Review of an antibody Fv designed against a STAS domain-containing protein

The starting design was an antibody Fv whose CDR-H3 lay along a strand of its target, a STAS domain-containing protein. All structures and binding outcomes here are computational estimates, and none has been measured.

Target sequence: MAARKAAEATLKLSPVLDLNEASALHGKLMTLRGAPLSVDASEVERIGALCAQVLMAGAKSWEEDGKPFGFARVSDAFDKTMKLIGVDIDHLLPKEMQK

Starting design: VH: EVQLVESGGGLVQPGGSLRLSCAASGFTIDTYDMNWVRQAPGKGLEWVGEIDVFLYIGTTHYAESVKGRFTISRDDSKNSLYLQMNSLKTEDTAVYYCARLPTEITLSPNPADYIDPWGQGTTVTVSS VL: DIVMTQTPLSLSVTPGQPASISCKSSQSLLAPYGITMLNWVLQKPGQSPQRLIYEASNRDSGVPDRFSGSGSGTDFTLKISRVEAEDVGVYYCMQVFDYPTFGQGTKLEIK

Numbering is sequential along each chain. Binder residues are marked VH or VL, and unmarked residues belong to the target. VH Ile105 and VH Leu107 paired backbone to backbone with Glu8, Thr10 and Lys12, while VH Phe54 and VH Leu55 covered the surface around Ser38. VH Asp33, VH Glu50 and VH Asp52 formed salt bridges with Lys5.

Changing VH aspartate 52 to lysine came out behind the starting design in the prediction. The aspartate had paired with Lys5 while sitting near the like-charged Glu8. The lysine paired with Glu8 instead, but VH Asp33 also lost Lys5 and VH Phe54 left Glu8 and Pro36, which may have outweighed the gain.

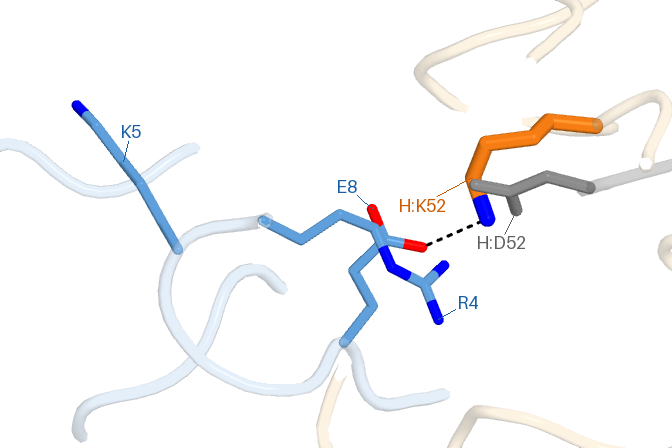
VH aspartate 52 to lysine, with the old side chain gray, the new one orange, and target Arg4, Lys5 and Glu8 blue. Only one of the repeated predictions is pictured each time, with dashes for its possible hydrogen bonds; a bond that most other predictions lack is treated as absent in the text.

A mutant combining VH isoleucine 105 to arginine with VH serine 108 to glutamine was expected to be a far weaker binder. The isoleucine had paired with the target strand, and the serine had rested against Lys12. The mutant could not be placed reliably, so its contacts offered no explanation.

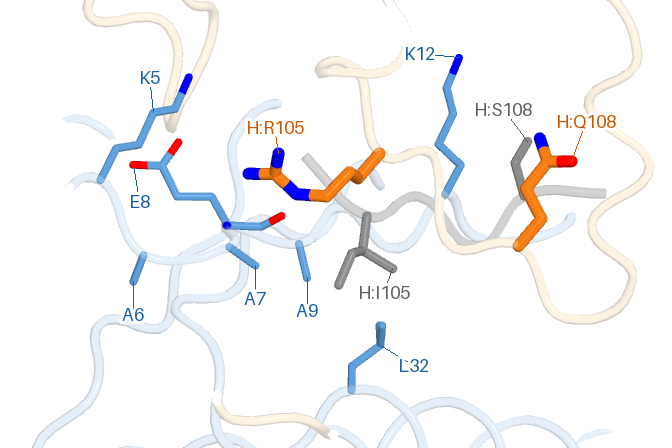
VH isoleucine 105 to arginine and VH serine 108 to glutamine, overlaid on the earlier pose near Glu8, Ala9 and Lys12.

VH serine 108 to phenylalanine, alone, also fell far behind in the prediction. Again no dependable pose emerged. The serine's place beside Lys12 probably had too little room for a ring.

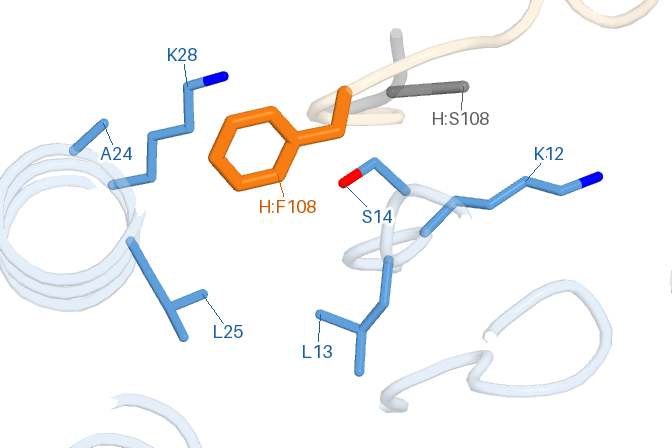
VH serine 108 to phenylalanine, with Lys12, Ser14 and Lys28.

With VL tyrosine 33 to alanine, the modelled interface improved, and this mutant became the current lead. The tyrosine had lain against Leu32 and Ala35, whereas the alanine touched Thr31 and made a backbone hydrogen bond with it. Removing the ring may have let the loop approach the helix.

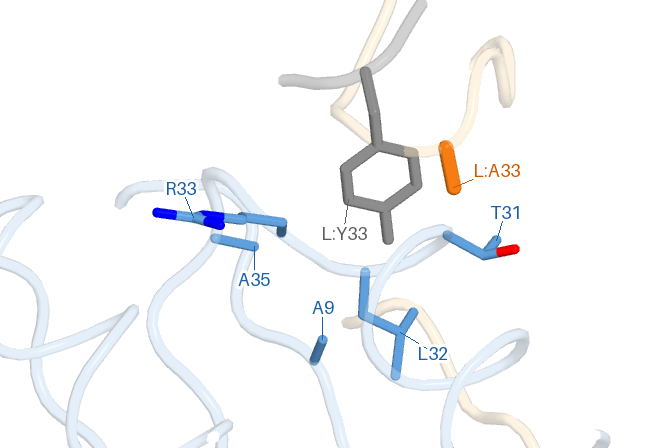
VL tyrosine 33 to alanine, with Thr31, Leu32 and Ala35.

Together, VH aspartate 30 to glutamate and VH serine 108 to tyrosine were expected to hurt badly. Both positions kept their partners, Arg73 and Lys12 respectively, but VH Asp113 lost its salt bridge to Lys12 and VH Asn110 its hydrogen bond to Glu43. Given the phenylalanine result, bulk at VH 108 was the likelier cause.

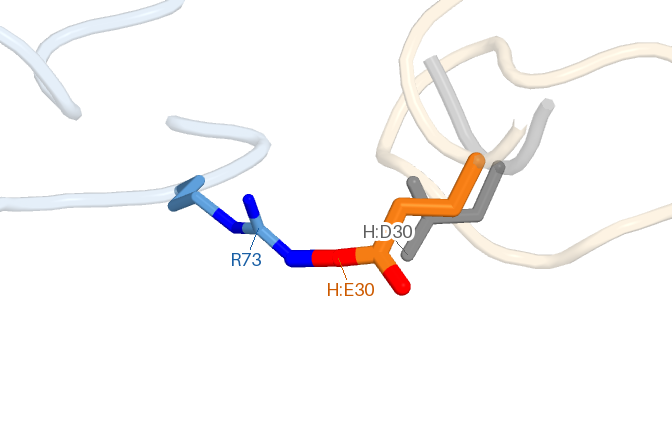
VH aspartate 30 to glutamate, with Arg73.

VH tyrosine 56 to asparagine plus VH glycine 58 to tyrosine came out ahead in the prediction, and both were carried forward. The old tyrosine had contacted Ala72 and Arg73, while the asparagine stayed against Ala72 and hydrogen-bonded to its backbone. VH 58 had no consistent target contact before or after. The short amide may suit this loop, but neither substitution was tested alone.

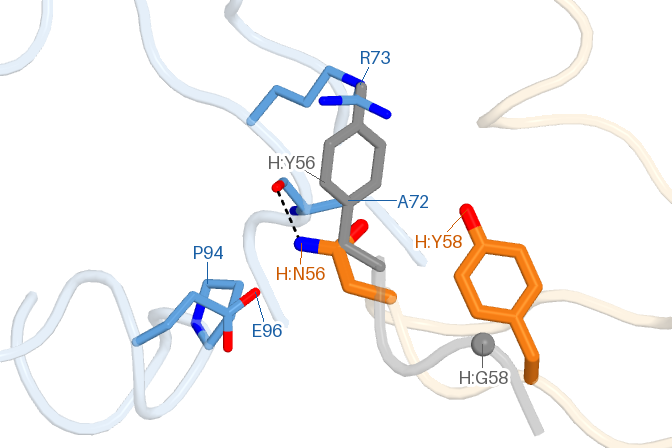
VH tyrosine 56 to asparagine and VH glycine 58 to tyrosine, with Ala72, Arg73, Pro94 and Glu96.

VH glutamate 104 to lysine was expected to give a stronger binder and joined the current lead. The glutamate had hydrogen-bonded to Thr10, and the lysine instead lay against Glu8 in a salt bridge. Complementing that acid plausibly explained the gain, which came even though VH Asp30 lost its bridge to Arg73.

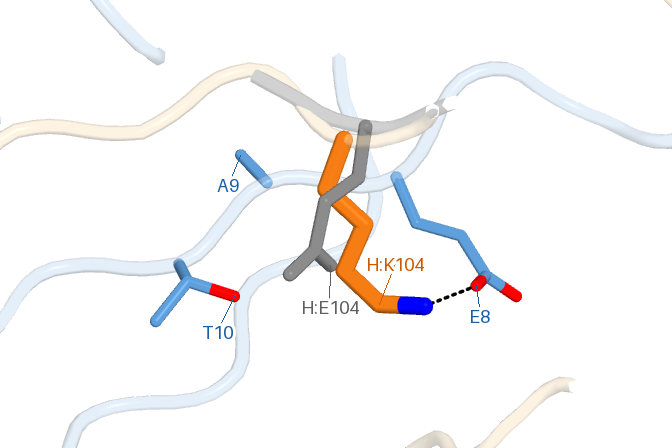
VH glutamate 104 to lysine, with Glu8, Ala9 and Thr10.

With VH phenylalanine 54 to arginine, the modelled interface deteriorated. The ring had spanned Glu8, Pro36, Leu37, Ser38 and Pro68. Arginine added a salt bridge to Glu8 but gave up Leu37, Ser38 and Pro68, suggesting that covering this largely nonpolar patch mattered more than another charge pair.

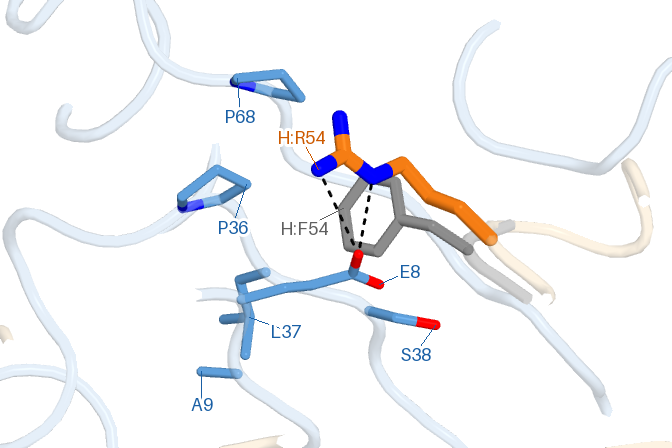
VH phenylalanine 54 to arginine, with Glu8, Pro36, Leu37, Ser38 and Pro68.

VH lysine 104 to glutamate, paired with VH proline 109 to serine, trailed the current lead in the prediction. The glutamate traded the Glu8 bridge for a hydrogen bond to Thr10, and the serine bonded to Ser14 where proline had leaned on Lys12. This agreed with the earlier preference for lysine, leaving the serine's own effect unknown.

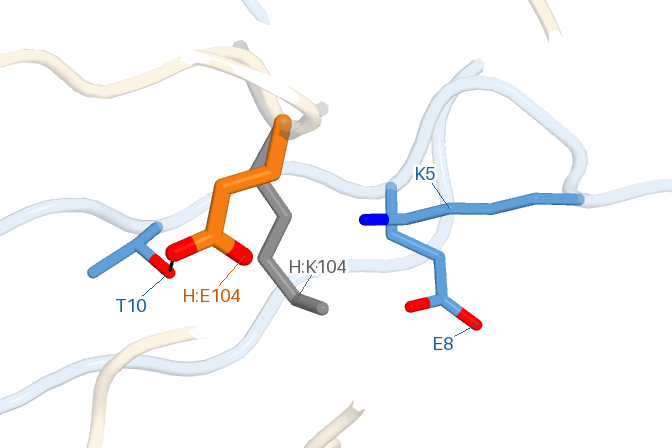
VH lysine 104 to glutamate, with Lys5, Glu8 and Thr10.

VH aspartate 52 to arginine left the prediction about level and was not kept. The arginine bridged to Glu8 but sat against the like-charged Lys5, which lost its bridges to this position and VH Asp33. Between opposite target charges, either sign seemed to carry a cost, and neither basic residue tried here beat aspartate.

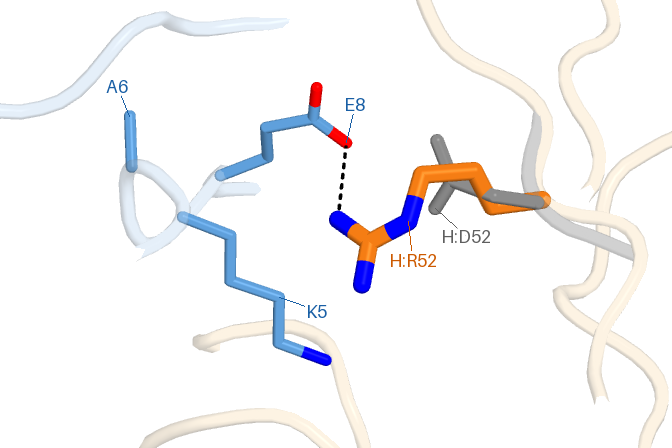
VH aspartate 52 to arginine, with Lys5, Ala6 and Glu8.

The mutant with VH serine 108 to asparagine and VL tyrosine 99 to arginine was expected to bind far more weakly. Where serine had only grazed Lys12, asparagine hydrogen-bonded to its backbone and to Lys28, but VH Pro109 lost contact with Lys12. The arginine gave up the tyrosine's contact with Lys5. Neither substitution was isolated, though the result fitted a need for a small residue at VH 108.

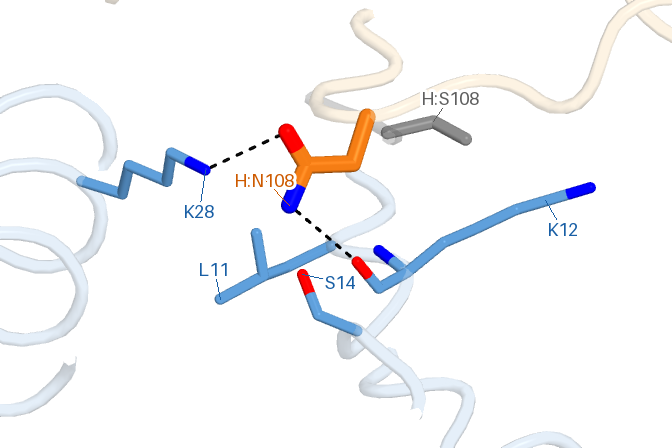
VH serine 108 to asparagine, with Leu11, Lys12, Ser14 and Lys28.

VL aspartate 98 to glycine made little predicted difference and was set aside. A salt bridge to Arg4 and a hydrogen bond to the Lys5 backbone both disappeared, so these contacts apparently contributed little on balance.

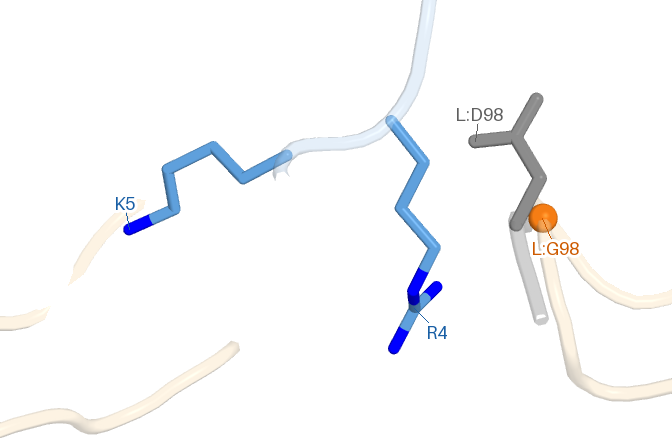
VL aspartate 98 to glycine, with Arg4 and Lys5.

VH threonine 103 to tyrosine was expected to hurt. The ring pressed against Lys5, which threonine had scarcely reached, while VL Asp98 lost its bond to that residue's backbone. Other contacts were gained, so the cause of the decline was unclear.

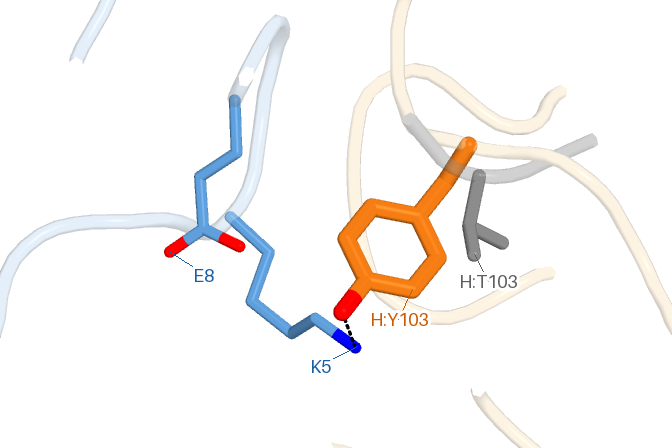
VH threonine 103 to tyrosine, with Lys5 and Glu8.

Reverting VH lysine 104 to glutamate and VL alanine 33 to tyrosine came out behind in the prediction. The Glu8 bridge again gave way to a Thr10 hydrogen bond, and the tyrosine met Ala35 where alanine had by then settled against Leu32. The result matched the earlier single substitutions at both positions.

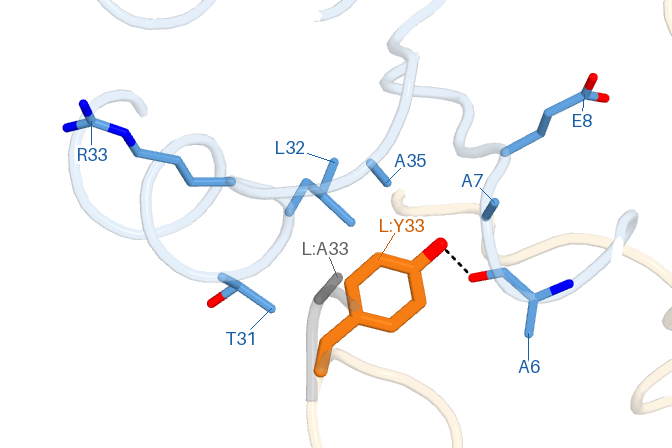
VL alanine 33 to tyrosine, with Thr31, Leu32 and Ala35.

After VL phenylalanine 97 to tyrosine, the modelled interface was essentially unchanged, and the current lead stood. Either ring only brushed Lys5, and the added hydroxyl found no target partner.

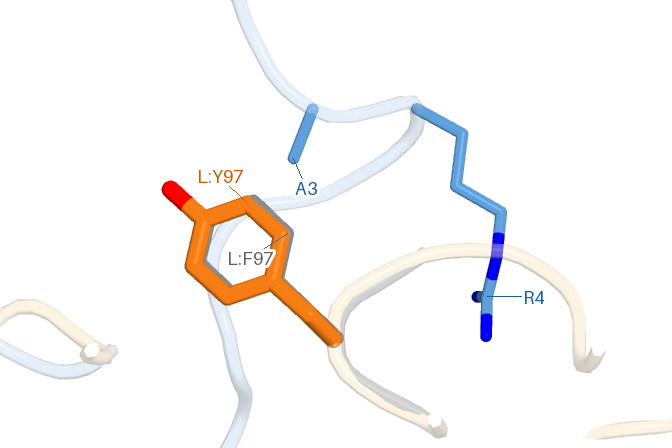
VL phenylalanine 97 to tyrosine, with Ala3 and Arg4.

VL glutamine 27 to aspartate with VL tyrosine 99 to glutamine was predicted to be about neutral and was not adopted. VL 27 made no lasting target contact in either form. VL Gln99 left Lys5 and only skimmed Ala3, suggesting that the ring was dispensable.

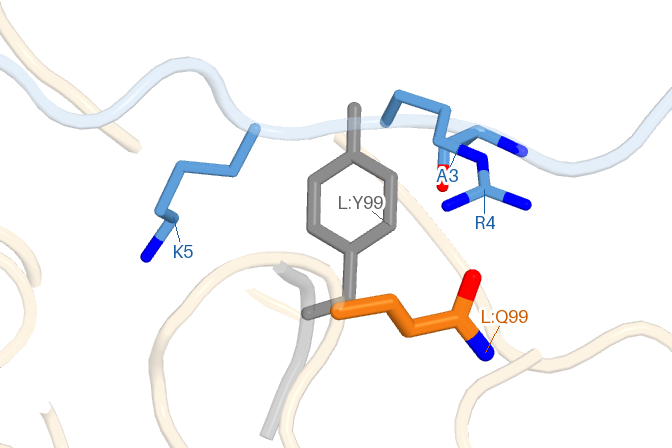
VL tyrosine 99 to glutamine, with Ala3, Arg4 and Lys5.

VH glutamate 50 to aspartate roughly tied with the current lead in the prediction and did not replace it. The shorter acid lost its salt bridge to Lys5, perhaps tolerably because VH Asp33 and VH Asp52 still engaged that lysine.

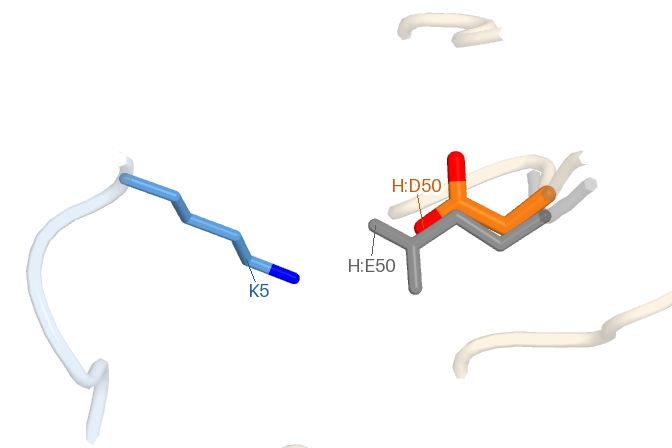
VH glutamate 50 to aspartate, with Lys5.

VL tyrosine 99 to leucine was expected neither to help nor to hurt, and was left out. Leucine lay against Lys5 as tyrosine had, again implying no need for an aromatic side chain.

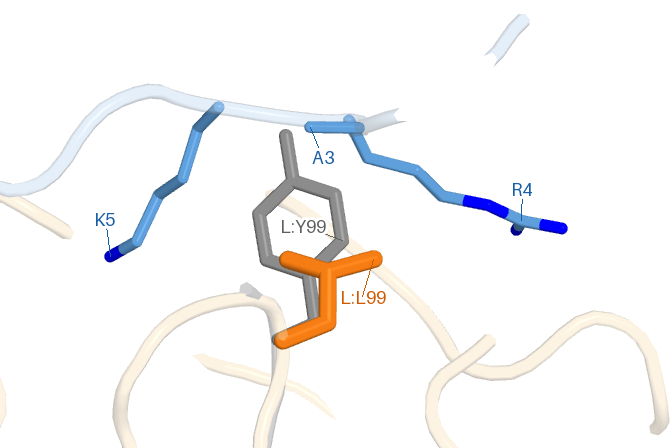
VL tyrosine 99 to leucine, with Ala3, Arg4 and Lys5.

The best design overall carried VL Ala33, VH Asn56, VH Tyr58 and VH Lys104. It came out far ahead of the start in the prediction, with a confidently modelled interface.

Final design: VH: EVQLVESGGGLVQPGGSLRLSCAASGFTIDTYDMNWVRQAPGKGLEWVGEIDVFLNIYTTHYAESVKGRFTISRDDSKNSLYLQMNSLKTEDTAVYYCARLPTKITLSPNPADYIDPWGQGTTVTVSS VL: DIVMTQTPLSLSVTPGQPASISCKSSQSLLAPAGITMLNWVLQKPGQSPQRLIYEASNRDSGVPDRFSGSGSGTDFTLKISRVEAEDVGVYYCMQVFDYPTFGQGTKLEIK

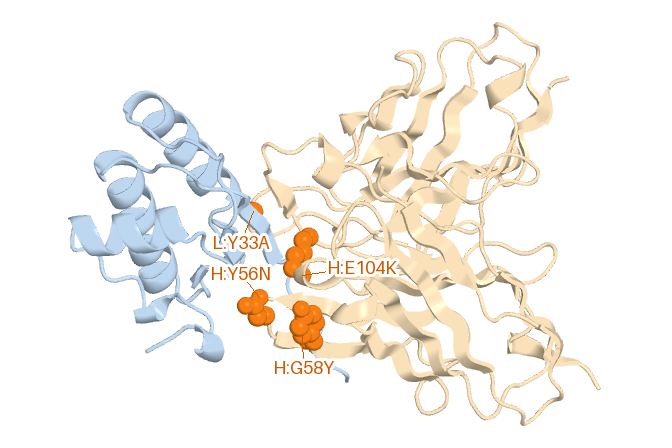
The final complex, with the target pale blue, the binder pale orange, and side chains that differ from the start as orange spheres.

The predictions favored a binder that kept VH Ile105 and VH Leu107 paired with the strand from Glu8 to Lys12, with a lysine at VH 104 to meet Glu8. They favored an aromatic ring at VH 54 over Pro36 and Pro68, and a small residue at VL 33 beside Thr31 and Leu32. Asparagine at VH 56, which bonded to the Ala72 backbone and to Glu96 in the final model, was favored in combination with tyrosine at VH 58. Acidic VH residues surrounded Lys5, although the bridge from VH 50 appeared expendable, and VL 97 to 99 accepted several changes without benefit.

The predictions argued against arginine at VH 54, lysine at VH 52, tyrosine at VH 103 and glutamate at VH 104. Above all, they favored keeping serine at VH 108, since every mutant with a larger residue there was expected to bind far more weakly.